The target was a carboxypeptidase regulatory-like domain-containing protein from Pirellulales.

Target sequence, possibly a single domain of that protein: MNLECCKTRSVSGPIRRHGVGLLGTALLSVSLVGCAEAKPERTPVFPAKGIITFKGEPISGALVALHPKAPIAGTPNPRANVEKDGAFKVSTYVTADGAPEGDYTVTVLWYKPIKNGPDIVSGPNVIPAKYANPNTSDLVVSIKPGENDLPAIAL

Starting antibody Fv, with heavy (HC) and light (LC) chains each numbered sequentially: VH: QVQLRESGPGLVKPSQTLSLTCTVSGDFSITSGHSWNWIRQRPGRGLEWIGYIHSSGSTNYNPSLRSRIAISLETAKNQLSLRLSSVSAADTAIYYCARPFGYGGDDPLLRSFDFWGQGTLVTVSS VL: DIQMTQSPSSLSASVGDRVTITCRASHNVGDDLNWYQQKPGKAPKLLIYATFMRHSGVPSRFSGSGSRTDFTLTISSLQPEDFAAYYCQQSYSYPYTFGQGTRLEIK

The two are predicted to dock like this:
């Protein structure tokens, strides 16, 4: 996919449009000679990392998901896998790129891996169910421009 | 030990009804809030999602099969079932039951299938 | 229905190679793209969900990338146990649909 056309903005006027997805702006109404279709721009993201524990222990392999209180159409929800030391780095579009600015409800799921003969499969979720649902979770974080070292989450 | 295990007849005649059962065992409960899915793998056609039943009893079926499918729960036995009516040779497949990654909800991250049964081959032979 | 088209249909490679498999959706599926590995006689096994999230126990040599309609599974250094079939699957809308598969074979 060629993003070069969106950068040039060479023509003003109402000639072209299309392929507009998530982040249409007034700039998409600017006519761009040679652009058959503008790609939707990604919402800016800011690095975010944190640490999570459950009953004092790191929860390696857990899923942390960030549910925006003010959703942005077409922007994926930020998410992270928890590493073996309990650390996580938030990803939205690519690994460890962070999250858009805003306030989020946090959900946590840990389907603790278990052995099933030679295979590893997901065990039951051992995190209290209220943290699995964004409508019941009371975990919150805020993302600001710049680096975000999130408050530790201790469940 | 957690298992999903499919069972049913290996051979079914055309025009009959195919009936399969999936037993959930170990520490898992059919009432856990998951959607419980049937997926089949036909020779040369790959994997096809058949449908699900949620722990609440609500169902969702692949439109291509909807008129021939019934999926149900038997909570006392920790089982779900699939009935597929009016079968033909095109219904010959390995049938799997599967569970999505997390508990049900609208979160798209929770819709991938992380736990599958071993599958059971059903042959429809005229 | 959203059609999922994988490329290539089969691929021969050696242990240690970097392998790339692509998946194209007929419609925008956002990031709701999952990858499965299937060995002969076994059920599919979840590798990657939500485009790039590795499922528990999946080695770090497996990675996913992409968005909307174009997605890639990469194995950075192929191991003997990685010879299998690989399937992409969209979970964006019902009915969920799978790619036709990619068979990865030892050279």
């Amino acid at each position: 996919m060629n993003l070069e056309c969106c950068k040039t903005r060479s023509v003003s006027g109402p000639i072209r449009r299309h392929g507009v997805g998530l982040l249409g702006t007034a700039l998409l109404s600017v006519s761009l000679v040679g652009c058959a279709e503008a790609k939707p721009e990604r919402t800016p993201v800011f690095p975010a990392k944190g640490i999570i524990t459950f009953k004092g222990e790191p929860i390696s392999g857990a899923l942390v998901a960030l549910h925006p209180k003010a959703p942005i159409a077409g922007t994926p929800n930020p998410r992270a896998n928890v590493e073996k030391d309990g650390a996580f780095k938030v990803s939205t579009y690519v690994t460890a790129d962070g999250a858009p600015e805003g306030d989020y409800t946090v959900t946590v799921l840990w389907y603790k891996p278990i052995k099933n003969g030679p295979d590893i499969v997901s065990g039951p979720n051992v995190i209290p169910a209220k943290y699995a649902n964004p409508n019941t979770s009371d975990l919150v974080v805020s993302i600001k421009p710049g680096e975000n070292d999130l408050p530790a989450i201790a469940l | 030990q957690v298992q999903l295990r499919e069972s049913g007849p290996g051979l079914v005649k055309p025009s009959q009804t195919l009936s399969l059962t999936c037993t959930v065992s170990g520490d898992f409960s059919i009432t856990s809030g998951h959607s419980w899915n049937w997926i089949r793998q036909r020779p040369g056609r790959g994997l096809e999602w058949i449908g699900y039943i949620h722990s609440s009893g609500s169902t969702n079926y692949n439109p291509s099969l909807r008129s021939r499918i019934a999926i149900s729960l038997e909570t006392a036995k920790n089982q779900l079932s699939l009935r597929l009516s009016s079968v033909s040779a095109a219904d010959t497949a390995i049938y799997y039951c599967a569970r999505p990654f997390g508990y049900g909800g609208d979160d798209p991250l929770l819709r991938s299938f992380d736990f599958w049964g071993q599958g059971t081959l059903v042959t429809v032979s005229s | 229905d959203i059609q999922m088209t994988q490329s290539p249909s089969s691929l021969s490679a050696s242990v240690g190679d970097r392998v790339t498999i692509t998946c194209r959706a007929s419609h925008n599926v956002g990031d709701d793209l999952n990858w499965y590995q299937q060995k002969p006689g076994k059920a599919p096994k979840l590798l990657i969900y939500a485009t790039f999230m590795r499922h528990s126990g999946v080695p770090s040599r497996f990675s996913g990338s992409g968005s909307r309609t174009d997605f890639t599974l990469t194995i950075s250094s192929l191991q003997p146990e990685d010879f299998a079939a690989y399937y992409c699957q969209q979970s964006y809308s019902y009915p969920y649909t799978f790619g036709q598969g990619t068979r990865l074979e030892i050279k």

All structures and binding outcomes here were predicted by computation, and none was measured.

## Round 1: HC L110P and F115D

Changing HC L110 to proline and HC F115 to aspartate, both in CDR-H3, made the antibody less likely to bind than the starting design, by the model. HC L110 had rested against target L109 and HC F115 against target V121, while the variant could not be placed reliably on the target. Proline restricts the backbone and aspartate brings a charge to a nonpolar contact, so either could have been responsible. Neither change was kept.

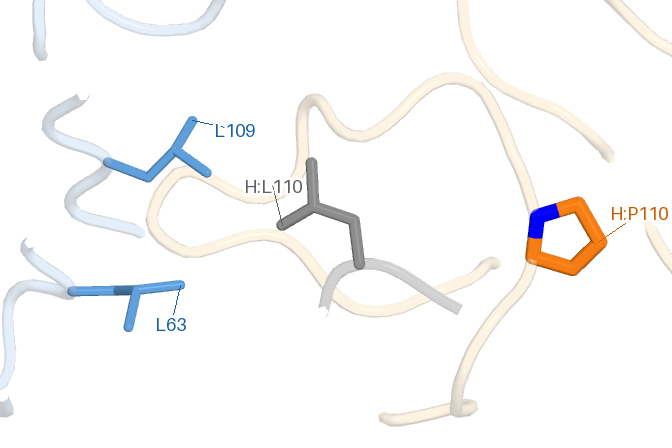
HC L110P near target L63 and L109, with the variant overlaid on the earlier pose, the old side chain in gray, the new one in orange and target residues in blue. Dashes in these pictures mark polar contacts in a single prediction; the text goes by what most predictions agree on, which may be fewer bonds.

## Round 2: LC R54H

The calculation favored LC R54H, in CDR-L2, over the starting design. The arginine had only grazed target N81. With histidine there, the binding pose shifted and the backbone of LC 54 formed a hydrogen bond to N81. Since the bond came from the main chain, the shorter side chain may have helped indirectly, by letting the loop settle against the target. This became the best design so far.

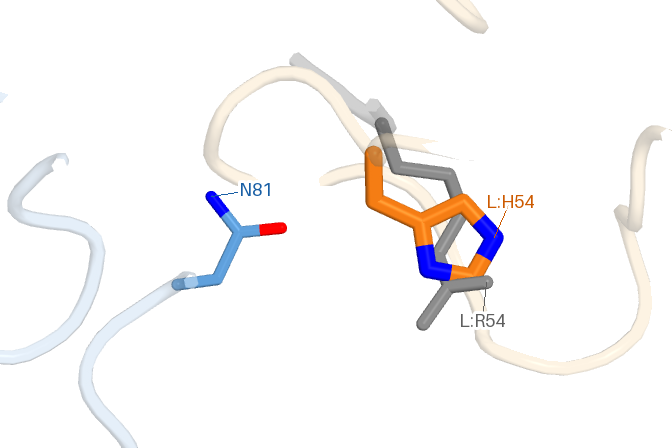
LC R54H beside target N81.

## Round 3: LC M53W

With LC M53W, the antibody was expected to be a much weaker binder than the best design so far. This CDR-L2 methionine had lain along target R79, A80 and N81, and the tryptophan variant had no dependable pose. A broad, rigid indole probably could not fit where a slender, flexible chain had. Methionine stayed.

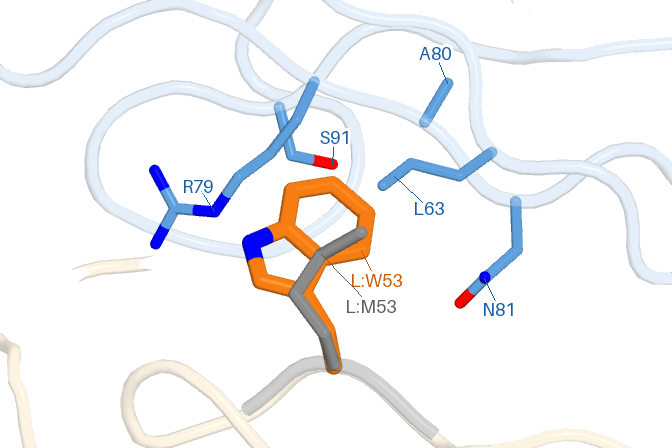
LC M53W overlaid on the earlier pose, with target L63, R79, A80, N81 and S91.

## Round 4: HC R99I

HC R99I, at the base of CDR-H3, was far inferior by the score and was dropped. The arginine had made only glancing contact with target S122 and G123, yet with isoleucine the model found no convincing complex. So light a contact hardly explained the size of the loss. The long, charged side chain may also have supported the shape of the loop.

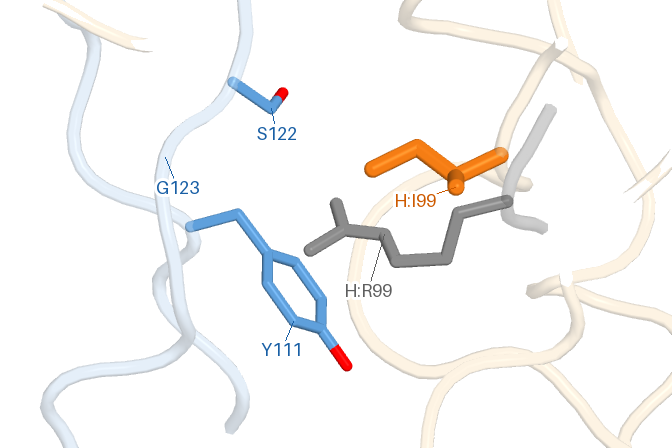
HC R99I with target Y111, S122 and G123.

## Round 5: HC F101M

By the model, HC F101M in CDR-H3 was more likely to bind than the best design so far. The phenylalanine had packed against target Y111, whereas methionine only brushed Y111 and S122. The pose shifted, however, and HC L110 gained a contact with target L63. A flexible side chain may have let the loop seat better overall, at some cost to its own packing. The change was carried forward alongside LC R54H.

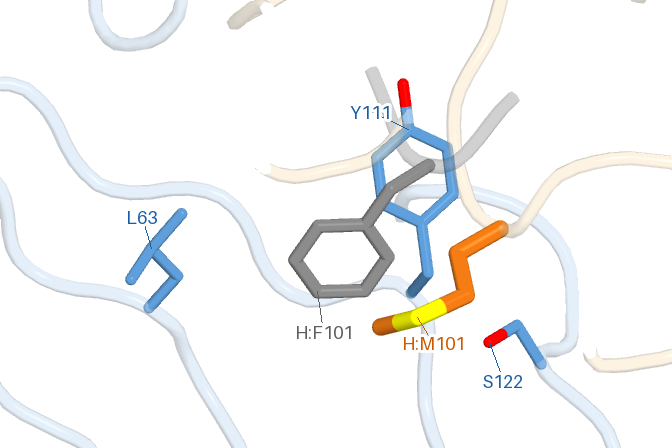
HC F101M among target L63, Y111 and S122.

## Round 6: LC Y96L

The calculation disfavored LC Y96L, a change in CDR-L3. Neither tyrosine nor leucine had a lasting contact with the target, but the variant lost the packing between HC L110 and target L109. This part of CDR-L3 commonly lies against the heavy chain, so the ring may have been bracing CDR-H3 from behind. Tyrosine was retained.

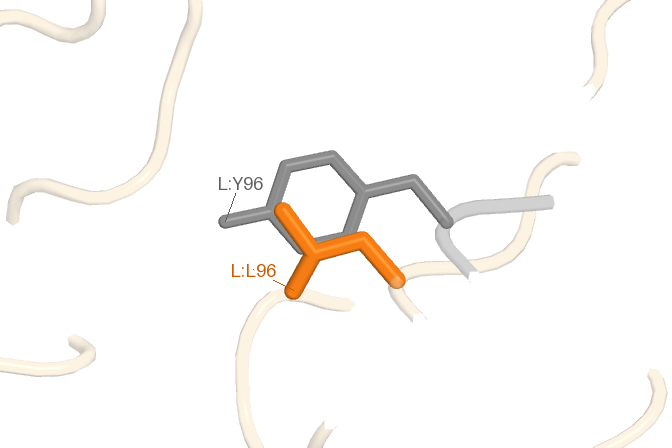
LC Y96L, with no target residue near enough to be drawn.

## Round 7: HC F115Y

HC F115Y came out about level by the score with the best design so far. Both rings packed against target V121, which suggested that the added hydroxyl was tolerated. Elsewhere, HC R99 gained a hydrogen bond to the backbone of target G123, HC Y103 gained one to target N125, and HC D114 came against target Y111. These additions brought no clear predicted benefit, and phenylalanine stayed.

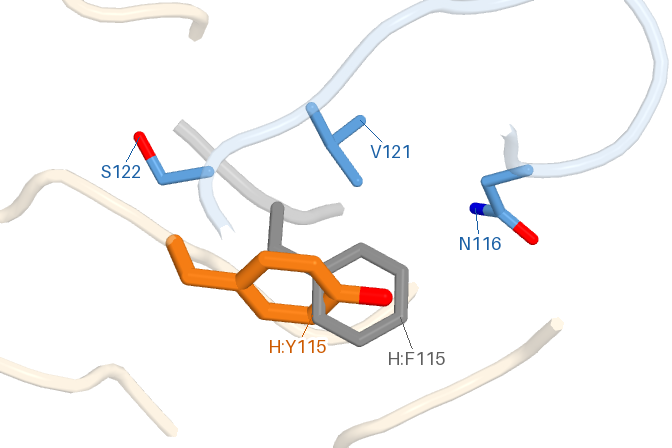
HC F115Y with target N116, V121 and S122.

## Round 8: LC M53I

LC M53I left the antibody far less likely to bind, by the model, and was discarded. The methionine's packing along target R79, A80 and N81 gave way to an uncertain pose, as it had with tryptophan. Isoleucine is hydrophobic and close to methionine in size, so bulk alone could not account for both results. Its branch next to the backbone may have been a poor match for a site that needed an unbranched chain.

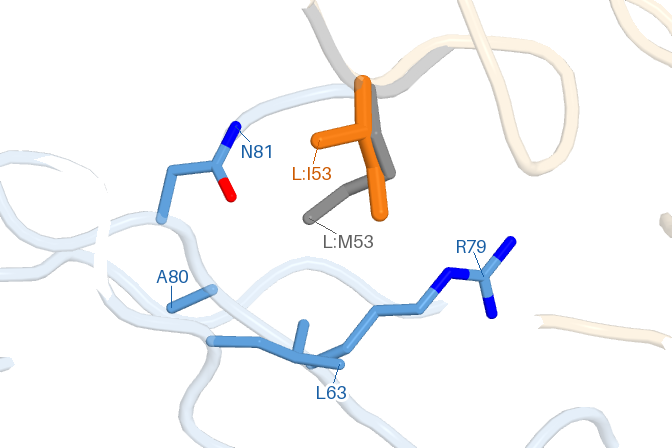
LC M53I overlaid on the earlier pose, with target L63, R79, A80 and N81.

## Round 9: HC Y103D and F115Y

Together, HC Y103D and HC F115Y gave what was expected to be a weaker binder. HC Y103, in CDR-H3, had packed against target Y111 and hydrogen-bonded to it through its own backbone. The aspartate held no consistent contact and the pose moved, while the tyrosine at HC 115 still met target V121. Because F115Y alone had been neutral in the same design, Y103D was the likelier cause, perhaps because a small, charged group suited this aromatic neighborhood poorly. Both changes were dropped.

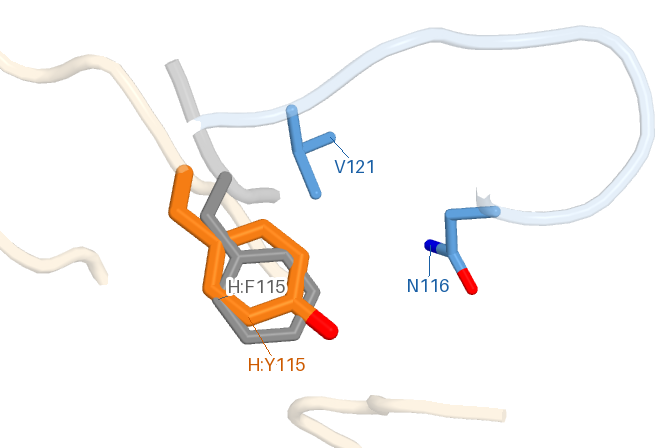
HC F115Y next to target N116 and V121.

## Round 10: HC R99L

HC R99L was strongly disfavored by the calculation. In the best design so far, the arginine donated a hydrogen bond to the backbone of target S122, and the leucine variant yielded no trustworthy pose. Leucine, like isoleucine, lacks both the reach and the donor groups of arginine. The two results suggested that this position needed a long polar side chain, whether for the target backbone or for the structure of CDR-H3. Arginine was kept.

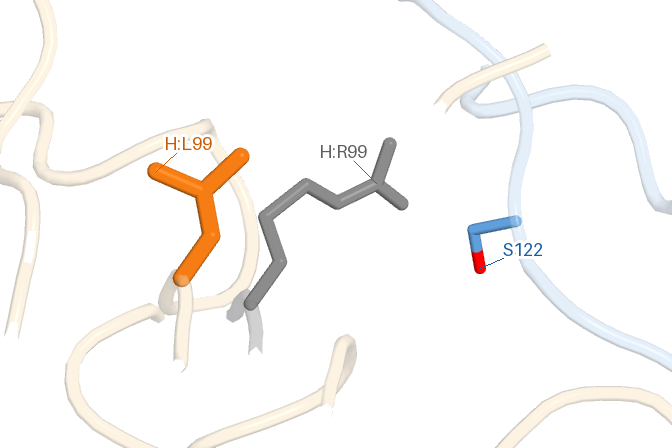
HC R99L near target S122.

## Round 11: HC D107M

A much weaker binder was predicted for HC D107M, in CDR-H3. The aspartate had sat at the fringe of target L63, A65, H67 and L109, and methionine packed more closely against H67 and L109. That looked like a gain, so the contacts did not explain the outcome. Possibly the carboxylate had helped shape the loop or complemented the target's positive charge. The change was not adopted.

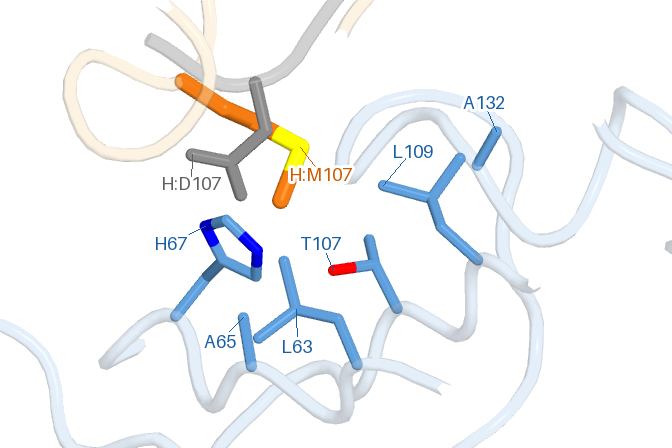
HC D107M with target L63, A65, H67, T107, L109 and A132.

## Round 12: LC S56Y

LC S56Y, at the end of CDR-L2, was superior by the score to the best design so far. Serine had packed only against target P113. Tyrosine kept that contact, extended it to target G61, I120 and S122, and hydrogen-bonded to the backbones of target G61 and Y111. The ring appeared to cover a surface that serine was too small to fill, while its hydroxyl could reach exposed main-chain groups. The change joined LC R54H and HC F101M.

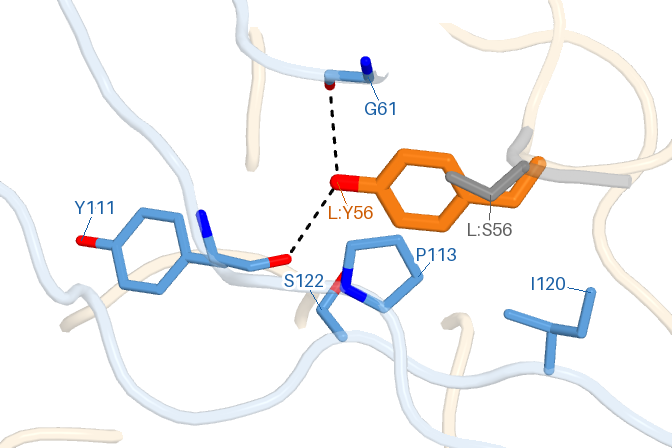
LC S56Y among target G61, Y111, P113, I120 and S122.

## Round 13: LC M53Y

The calculation heavily disfavored LC M53Y. Methionine had still been packed along target R79, A80 and N81, and with tyrosine the model could not settle on a pose. Two aromatic residues and a branched one had now given the same result, consistent with a narrow site suited to a flexible, linear side chain. LC M53 remained.

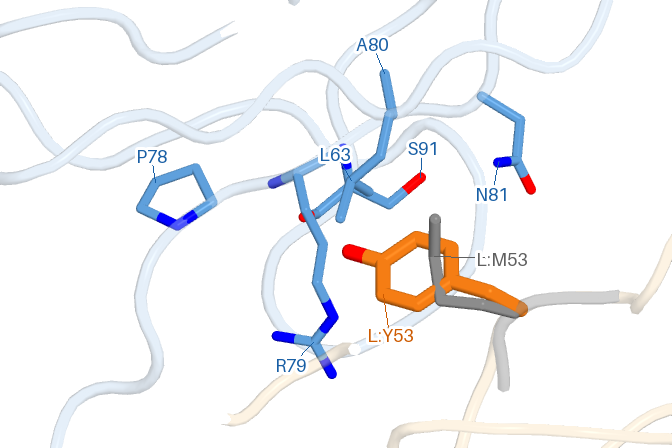
LC M53Y overlaid on the earlier pose, with target L63, P78, R79, A80, N81 and S91.

## Round 14: LC F52L

With LC F52L, in CDR-L2, the antibody was expected to be a much stronger binder. Phenylalanine had packed against target R79, S91, T92 and Y93, and leucine kept these contacts except for T92, which it exchanged for V94. On the heavy chain, R99 gained a hydrogen bond to target S122, and D114 and F115 gained packing against target V121 and N116, respectively. Meanwhile HC Y103 lost its contacts with target Y111 and its hydrogen bond to the backbone of N125, so those were evidently dispensable in this design. The smaller hydrophobic residue may have fitted its site better and allowed the base of CDR-H3 to close in. This became the best design so far.

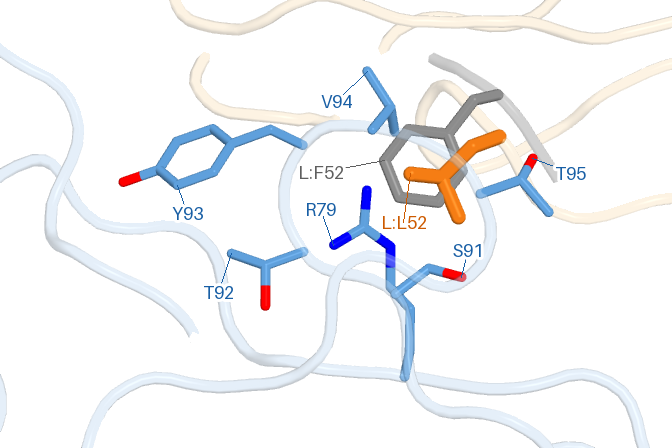
LC F52L with target R79, S91, T92, Y93, V94 and T95.

## Round 15: HC P108Y

HC P108Y, in CDR-H3, was about as likely to bind as the best design so far, by the model. Proline had made no persistent contact, whereas tyrosine hydrogen-bonded to target N77. The pose shifted, and HC Y103 regained its packing against target Y111 and its bond to the backbone of N125. The new interactions may have been offset by the loss of proline's rigidity. The change was not carried forward.

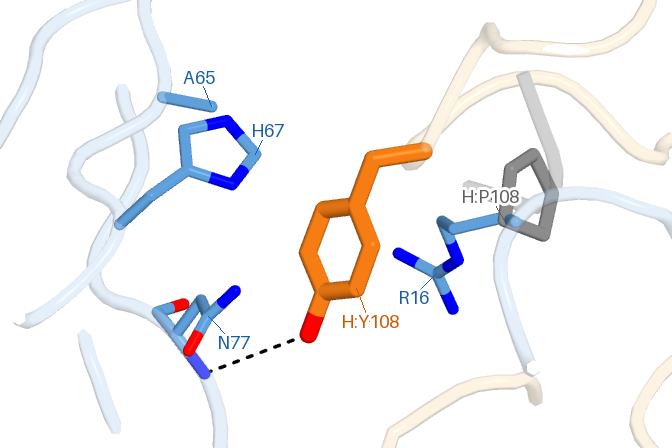
HC P108Y with target R16, A65, H67 and N77, the earlier binder overlaid on the new pose.

## Round 16: HC G102P and LC Y92E

The calculation favored the pairing of HC G102P, in CDR-H3, with LC Y92E, in CDR-L3. The glycine had scarcely reached target Y111, but proline packed against Y111 and S122, and its backbone accepted a hydrogen bond from Y111. HC M101 also came to rest on Y111, while HC R99 lost a hydrogen bond to S122 and LC Y56 lost its packing there. LC 92 had no regular target contact as either tyrosine or glutamate. Proline may have fixed the loop in a useful shape, although an indirect or electrostatic effect of the glutamate could not be excluded. Neither change was tested alone, and both were kept.

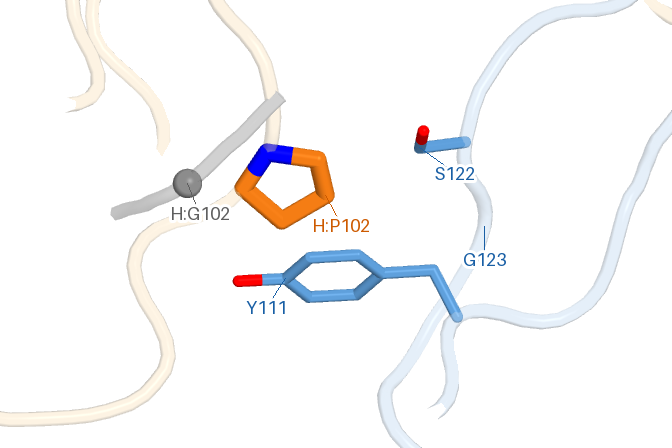
HC G102P with target Y111, S122 and G123.

## The resulting design

The best design overall carried HC F101M and G102P with LC F52L, R54H, S56Y and Y92E. It was far superior to the starting design by the score, and its interface was predicted with confidence.

Final sequence: VH: QVQLRESGPGLVKPSQTLSLTCTVSGDFSITSGHSWNWIRQRPGRGLEWIGYIHSSGSTNYNPSLRSRIAISLETAKNQLSLRLSSVSAADTAIYYCARPMPYGGDDPLLRSFDFWGQGTLVTVSS VL: DIQMTQSPSSLSASVGDRVTITCRASHNVGDDLNWYQQKPGKAPKLLIYATLMHHYGVPSRFSGSGSRTDFTLTISSLQPEDFAAYYCQQSESYPYTFGQGTRLEIK

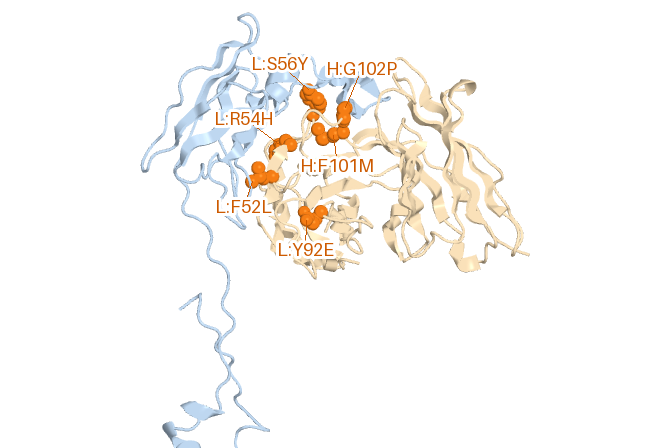
The whole final complex, with the target in pale blue, the binder in pale orange and the side chains that differ from the start as orange spheres.

## What the predictions favored against this target

CDR-L2 carried one side of the modelled interface. The predictions favored a medium-sized aliphatic residue at LC 52 against target R79, S91, Y93 and V94, and flexible methionine at LC 53 along target L63 and R79 to N81. They preferred histidine to arginine at LC 54, whose backbone bonded to target N81. At LC 56 they favored tyrosine, packing on target P113 and I120 and bonding to the backbone of Y111. Nearby, LC D31 formed a salt bridge with target R79 in both the starting and final designs, though it was never varied.

CDR-H3 carried the other side, around target Y111, V121 and S122. The calculation favored arginine at HC 99, reaching the S122 backbone, and methionine at HC 101 beside Y111, with proline at HC 102 supported only in combination with LC Y92E. Either phenylalanine or tyrosine suited HC 115 against target V121, next to the untested HC D114, which hydrogen-bonded to S122.

The changes most clearly to avoid were aromatic residues or isoleucine at LC 53, branched hydrophobic residues at HC 99, and methionine in place of HC D107. LC Y96L, the HC L110P and F115D pair, and probably HC Y103D were also disfavored. Added contacts alone did not reliably improve predicted binding, and the largest gain came from making a side chain smaller.